# Side-chain preferences of a minibinder against a gammaproteobacterial lipoprotein

The target was a lipoprotein from Gammaproteobacteria: MRPLTIDLHRLEYALDGRDTAEYYLDLENGEIRAVFPGEPAPGVMEKYDVQQDRYLQIEPLELAQSIAMREAFLFTQHDPIAHAVLSNALNGRKPLRTFDFKLEDFPETREAWLRYQTVQLREYAISWLHDNDLEPAGR

The starting minibinder was: SDEERLLEEVAAILRRAYEAGASEEELLAVYNAGWARLNAKGYDDAEHELDDLFVKLIKEKRAQQ

In silico complex, binder last:
């Protein structure tokens, strides 16, 4: 099996689920494509014409996983004010959007979260590749 | 509206605690109690307004130190 050159940053972004696009990994060349609402999914004709599954959809993290990541982050934080406001955000409506918005009130916590999130998403990306029998480039 | 009325009630309690010189720990307790009451009713906009008030009062208190 030939290893694919896969952009881990794009994979992490796709798993984070920040926008309305659906993301697909091209198994022939390792490129990740964004498909926005109203656009056809890639590879539909190839699937039925040559019976080949060229594209693998990258499903974003489930809401519960994204909330759990943020809860685990907050457990590492020692500012009781930031902890309370951000914890309440996660227990309210639109928890991920509200969490991001309230972080603007807590710049040091925001920077710590971005670093924490980056590490967690990289671990998810590696696990996702392994679960799909793929290896990142540079082995 | 019932949302506006409840917000005014819990916000007033938080402001009174602040004006009475409540510690940050006490202000946090009052804020969380008010937030829980708003959340139980699904008053999302009021929750955000209470968050903003709380952060503002904490910043003002820290600026006086």
């Amino acid at each position: 099996m030939r290893p694919l050159t896969i952009d881990l940053h794009r994979l992490e972004y796709a798993l984070d689920g920040r926008d309305t696009a659906e993301y697909y990994l091209d198994l022939e060349n390792g490129e990740i494509r964004a498909v926005f609402p109203g656009e056809p999914a890639p590879g539909v004709m190839e699937k039925y014409d040559v019976q080949q599954d060229r594209y693998l959809q990258i499903e974003p993290l489930e809401l519960a996983q994204s909330i759990a990541m943020r809860e685990a982050f907050l457990f590492t934080q020692h500012d009781p004010i930031a902890h309370a406001v951000l914890s309440n955000a996660l227990n309210g409506r639109k928890p991920l959007r509200t969490f991001d918005f309230k972080l603007e009130d807590f710049p040091e916590t925001r920077e710590a979260w971005l670093r924490y999130q980056t590490v967690q998403l990289r671990e998810y990306a590696i696990s996702w590749l392994h679960d799909n029998d793929l290896e990142p480039a540079g082995r | 509206s019932d949302e506006e009325r409840l917000l005014e009630e819990v916000a007033a309690i938080l402001r009174r605690a602040y004006e009475a010189g409540a510690s940050e720990e006490e202000l946090l307790a009052v804020y969380n109690a008010g937030w829980a009451r708003l959340n139980a009713k699904g008053y999302d906009d009021a929750e955000h307004e209470l968050d903003d008030l709380f952060v503002k009062l904490i910043k003002e208190k820290r600026a006086q130190q």

All structures and effects on binding were computed, not measured, and are best read as plausible guesses.

## Helix 3 and the target's charged residues

Bearing D52N/V55K, the binder was predicted to bind far less strongly than the starting sequence, which remained the working design. In binder helix 3, D52 had lain near the like-charged target D105, while V55 had grazed target V85, D105 and F106. The mutant could not be placed reliably on the target. Although it removed a possible repulsion, it also put a charge beside nonpolar side chains, which may have been costly.

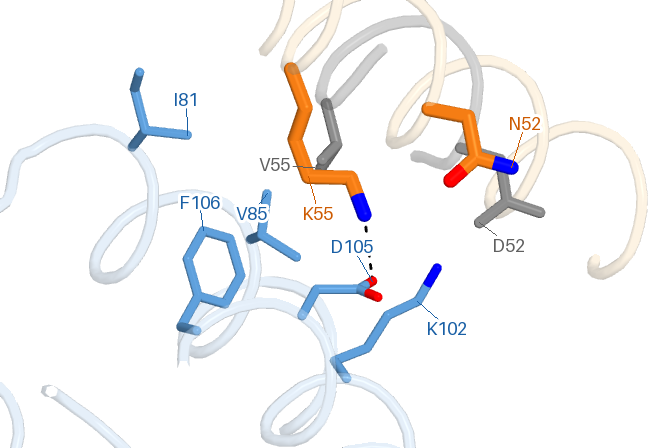
Binder mutations V55K/D52N near target I81, V85, K102, D105 and F106, with old side chains in gray, new ones in orange and target residues in blue. Throughout, dashed lines are the polar contacts of just the one model drawn; the text goes by what most predictions agree on, which may be fewer bonds.

Predicted binding, given D44N/H48Y, dropped. Binder D44 had rested against target R93, and binder H48 had hydrogen-bonded to target K102. The mutant's binding mode was uncertain, so the cause could have been the loss of an acid beside the arginine, the bulkier ring beside the lysine, or both.

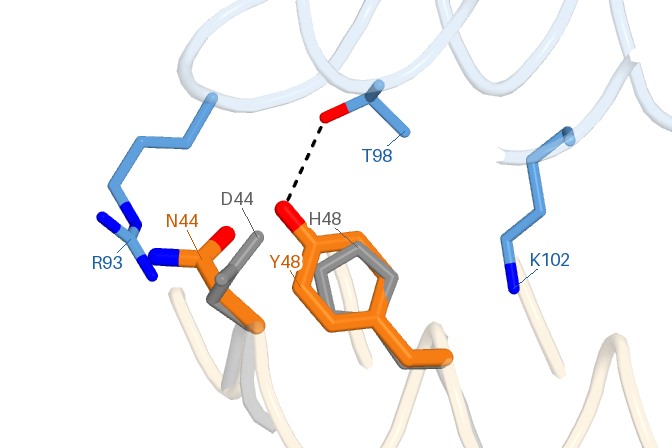
Binder mutations H48Y/D44N with target R93, T98 and K102.

## Helix 2 along target N88 and N91

For the E24Q/L28A/Y31D/N32S mutant, the computed result was a large loss of binding relative to the working design. Binder E24 and L28 had only brushed the target, whereas binder Y31 had packed against target V85 and, like its neighbour N32, hydrogen-bonded to target N88. No dependable complex emerged. Exchanging the tyrosine ring for a short acid was a plausible cause, though it was not tested alone.

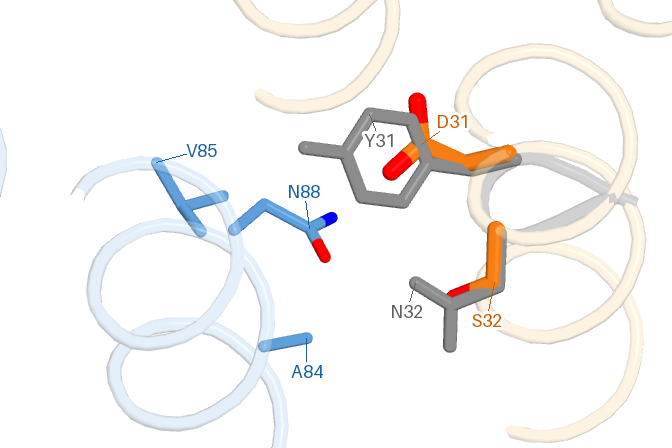
Binder mutations Y31D/N32S, superimposed on the earlier design's pose, with target A84, V85 and N88.

With N39H/K41E, the binder was predicted to bind far more strongly, and this mutant became the working design. The contacts of the mutated residues did not explain the gain. Binder H39 grazed target N91 and G92 as the asparagine had, and position 41 made no persistent contact before or after. The model even lost the hydrogen bond from binder N32 to target N88 and the packing of binder W35 against target N91.

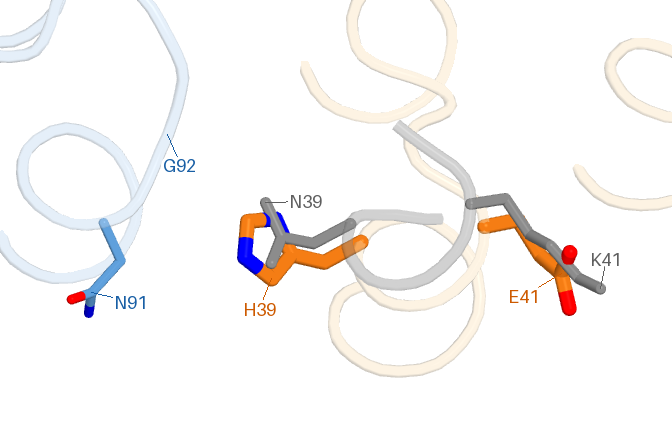
Binder mutations N39H/K41E with target N91 and G92.

## The surface around target V85 and K102

Given A33E/D44Q/D51T/K56E, modelled binding fell steeply. Binder Q44 still lay against target R93 but lacked the aspartate's salt bridge. Binder T51 likewise gave up the salt bridge to target K102, while packing against that lysine and target V85. Positions 33 and 56 of the binder made no lasting contact in either form.

Elsewhere, binder Y31 lost its packing with target V85, while binder L28, D52 and K59 gained contacts with target I81, K102 and D105, respectively. The lost pairing with R93 or the altered tyrosine contact may have outweighed these additions, but no single mutation could be blamed.

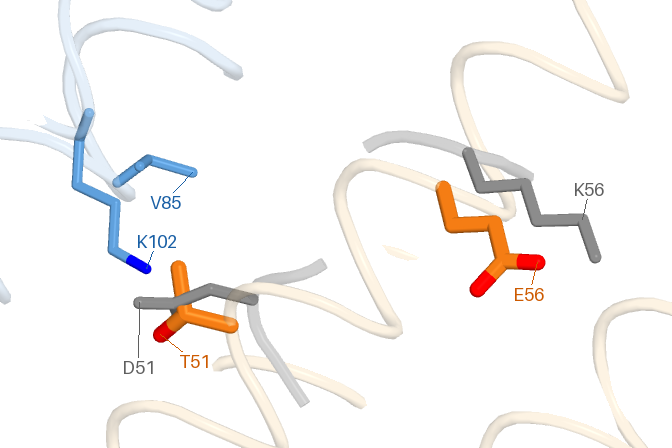
Binder mutations D51T/K56E with target V85 and K102.

When Y31K/F54E was examined, the prediction was a large loss of binding. Both aromatic rings had packed against target V85, with binder F54 also covering target I81 and binder Y31 bonding to target N88. The mutant found no well-defined position. Charged side chains, which are costly to remove from water, probably suited this nonpolar patch poorly.

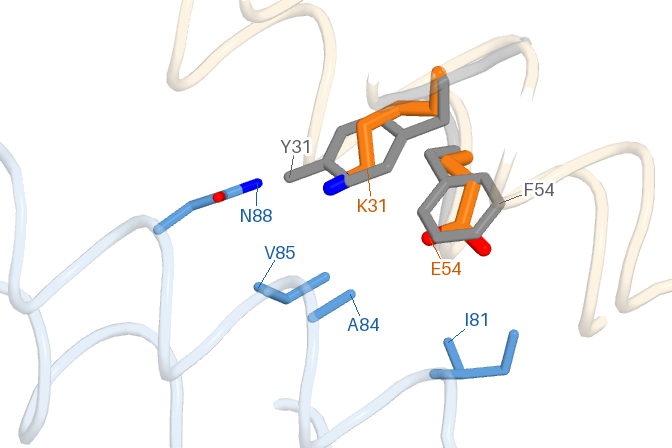
Binder mutations Y31K/F54E, overlaid on the earlier design's pose, with target I81, A84, V85 and N88.

Carrying D52A/V55A, the binder was expected to bind much more weakly. In the working design, binder V55 packed against target D105, and binder D52 lay near the same acid. The mutant's placement was unreliable. Any relief of charge repulsion again failed to rescue the pair, perhaps because alanine at position 55 was too short to reach the target.

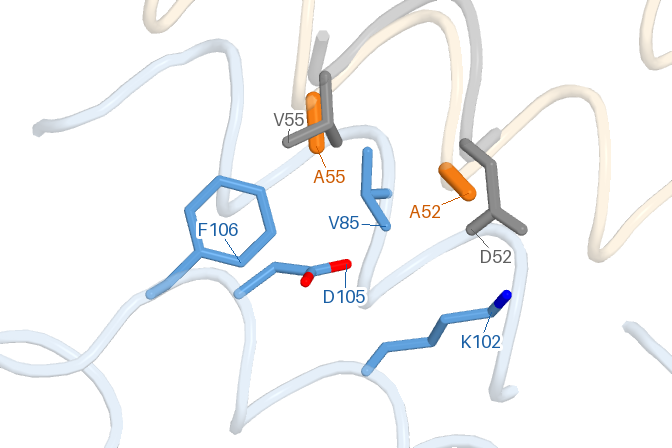
Binder mutations V55A/D52A with target V85, K102, D105 and F106.

Predicted binding rose with I13E/L28V/V55I/R62K, and all four mutations were carried into the working design. Where binder V55 had packed only against target D105, isoleucine, larger by one carbon, also reached target V85 and F106. Binder V28 lightly touched target I81 as well as P80 and A84, binder position 13 stayed out of contact, and R62K removed a salt bridge to target D79.

Binder Y31 also gained packing with target A84, and binder N32 and W35 recovered their contacts with target N88 and N91. Better filling of the nonpolar surface by I55 was an attractive explanation, although the gain belonged to the set as a whole.

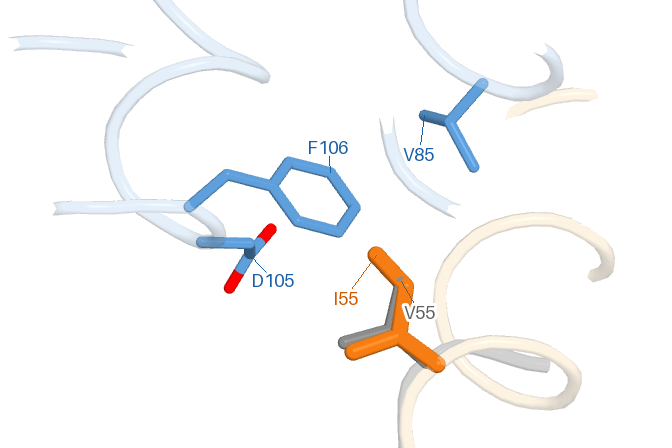
Binder mutation V55I with target V85, D105 and F106.

## The nonpolar patch and its polar neighbours

For Y31W/F54I, the modelled outcome was a large loss against the new working design. Binder Y31 had combined packing against target A84 and V85 with a hydrogen bond to target N88, and binder F54 had covered target I81 and V85. Both replacements were hydrophobic, yet no convincing complex formed, suggesting that side-chain shape or the tyrosine hydroxyl mattered as well.

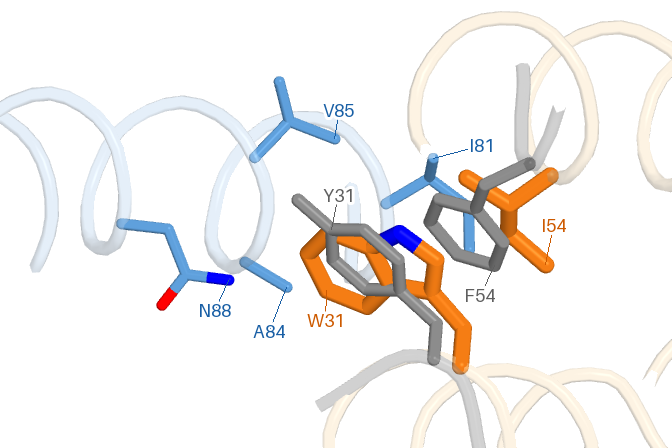
Binder mutations Y31W/F54I with target I81, A84, V85 and N88.

Bearing H39T/D51L/F54V/I55Y, the binder was predicted to bind far less strongly. In the working design, binder H39 now hydrogen-bonded to the backbone of target N91, binder D51 paired with target K102, and binder F54 and I55 both met target V85. The mutant's contacts could not be established. Shrinking position 54 while enlarging position 55 may have spoiled the fit, and the lost polar groups may have contributed.

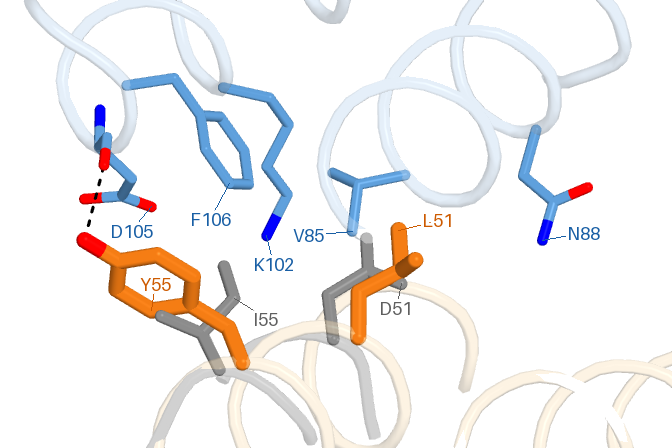
Binder mutations I55Y/D51L with target V85, N88, K102, D105 and F106.

Computed binding, given Y31E/I55L, declined. Binder L55 kept the isoleucine's contacts with target V85, D105 and F106. Binder E31, in contrast, merely brushed target N88, having lost the tyrosine's hydrogen bond and its packing with target A84 and V85. The contacts therefore pointed to position 31, without excluding a cost from leucine's different branching.

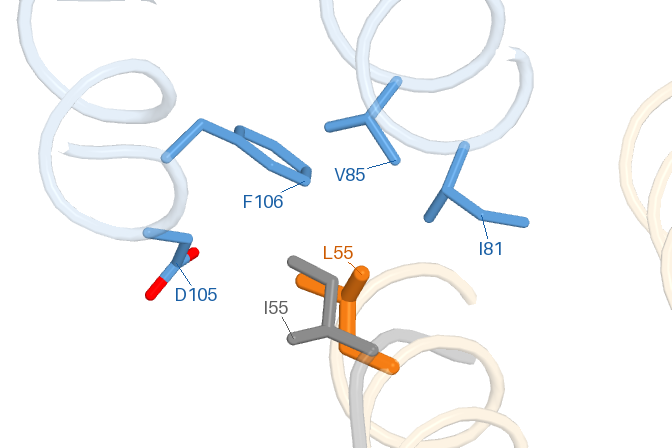
Binder mutation I55L with target I81, V85, D105 and F106.

Examination of N32I/D44N/H48L/I55A gave a large predicted loss of binding. Nonpolar side chains replaced the hydrogen-bonding partners of target N88 and K102, the acid paired with target R93 was neutralised, and binder I55 was cut back to a methyl group. With so much changed and no trustworthy complex, the loss could not be apportioned.

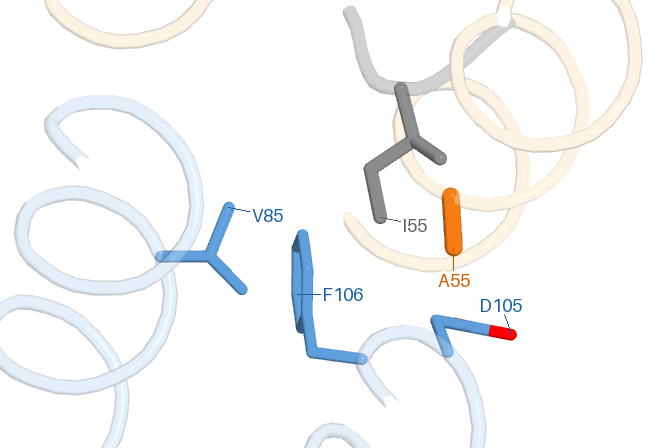
Binder mutation I55A with target V85, D105 and F106.

With N32L/H39Y/D51L/I55D, the binder was expected to bind far more weakly. The first three positions had made polar bonds to target N88, N91 and K102, respectively, and the mutant's orientation was unresolved. Aspartate at binder position 55 seemed particularly ill suited, since it would have faced both the nonpolar V85 and F106 and the like-charged D105 of the target.

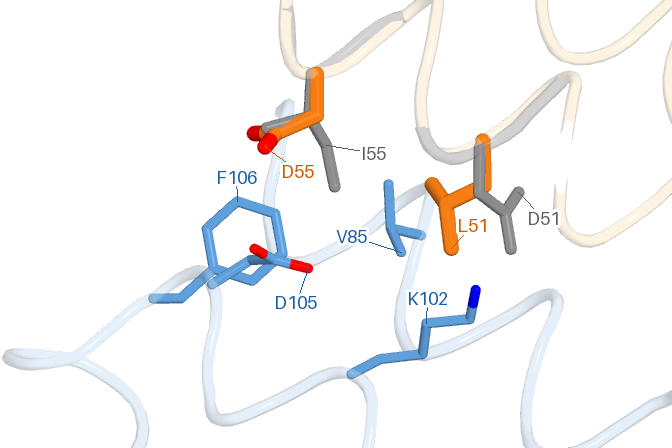
Binder mutations I55D/D51L, superimposed on the earlier design's pose, with target V85, K102, D105 and F106.

Modelled binding dropped sharply with V28G/Y31E. Binder V28 had only skimmed target P80, I81 and A84, while binder Y31 had supplied both packing and a hydrogen bond. No reliable arrangement was found. The loss exceeded that of Y31E/I55L, possibly because glycine, which tends to destabilise helices, compounded the removal of the ring.

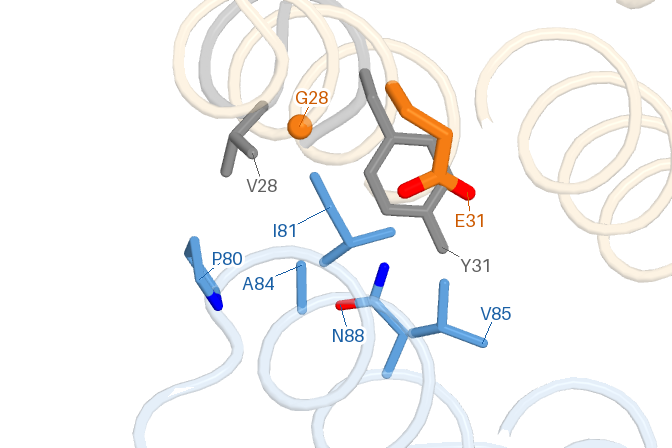
Binder mutations Y31E/V28G with target P80, I81, A84, V85 and N88.

## Across the interface from target I81 to D105

For E24Q/D52G, the predicted result was approximate parity with the working design, which was retained. Binder Q24 packed against target I81, which the glutamate had only grazed, and binder G52 removed the like charge near target D105 without making a contact of its own. These apparent improvements brought no net benefit. The tolerance of glycine also suggested that position 55 had driven the earlier losses involving D52.

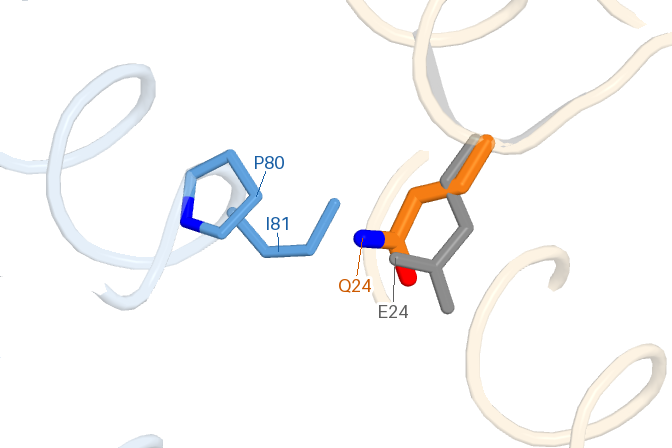
Binder mutation E24Q with target P80 and I81.

Bearing H48D/D51T, the binder was predicted to bind with essentially unchanged strength, and the mutations were not kept. Binder positions 48 and 51 lost their hydrogen bond and salt bridge to target K102, although T51 packed against target V85 and K102. New salt bridges, from binder D52 to target K102 and from binder K59 to target D105, may have compensated. D51T alone thus seemed unlikely to explain the earlier loss with A33E/D44Q/D51T/K56E.

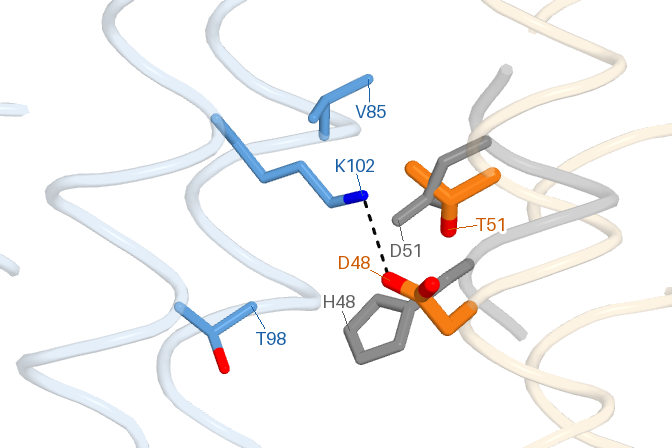
Binder mutations D51T/H48D with target V85, T98 and K102.

Given Y31W/N32H/D51Y/I55V, computed binding fell steeply. The new side chains did make contacts: binder W31 packed against target V85 and N88, binder H32 kept a hydrogen bond to N88, and binder Y51 spanned target V85, K102 and D105, bonding to the last. Binder V28 and H39 also gained contacts with target A84 and R93, respectively.

However, the hydrogen bond from binder position 31 disappeared, and binder V55 only brushed target D105. Binder W35 and D44 lost their packing with target N91 and R93, and binder H48 lost its bond to target K102. The larger rings may have shifted the binder into a poorer overall fit.

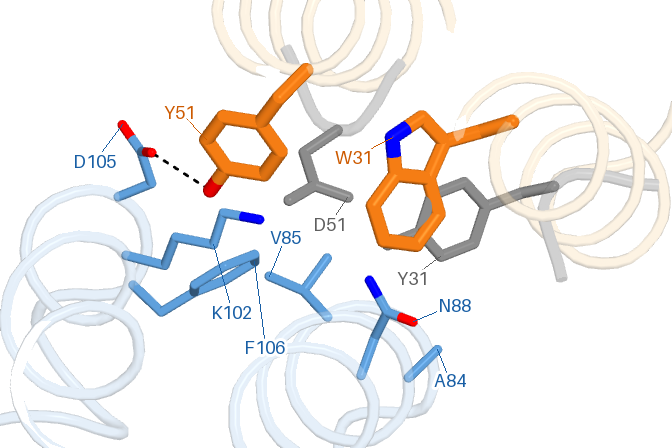
Binder mutations D51Y/Y31W with target A84, V85, N88, K102, D105 and F106.

## The interface as a whole

The best design combined N39H/K41E with I13E/L28V/V55I/R62K and was predicted to bind far more strongly than the starting minibinder.

Its sequence was: SDEERLLEEVAAELRRAYEAGASEEELVAVYNAGWARLHAEGYDDAEHELDDLFIKLIKEKKAQQ

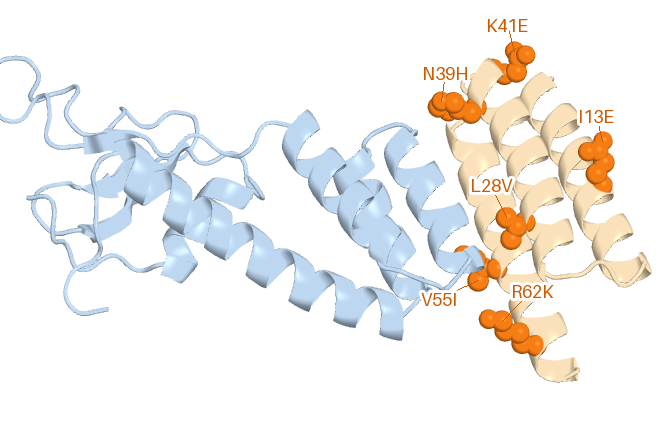
The final complex, with the target in pale blue, the binder in pale orange and side chains that differ from the start as orange spheres.

The predictions favored closely fitted nonpolar packing over target I81, A84, V85 and F106. On the binder, this meant tyrosine at 31, which also bonded to target N88, phenylalanine at 54, and a large aliphatic residue such as isoleucine at 55. Binder W35 and I58 added packing but were never varied.

Around this core, the favored design placed hydrogen-bonding side chains at binder positions 32 and 39, facing target N88 and the N91 backbone, and an acid at 44, facing target R93. Binder positions 48, 51 and 52 were more forgiving in mutants where an acid still paired with target K102.

The predictions disfavored charged residues at binder positions 31, 54 and 55, alanine or tyrosine at 55, tryptophan at 31, smaller aliphatic residues at 54, and neutral amides at 44. Because every mutant carried several mutations, each of these preferences remained an inference.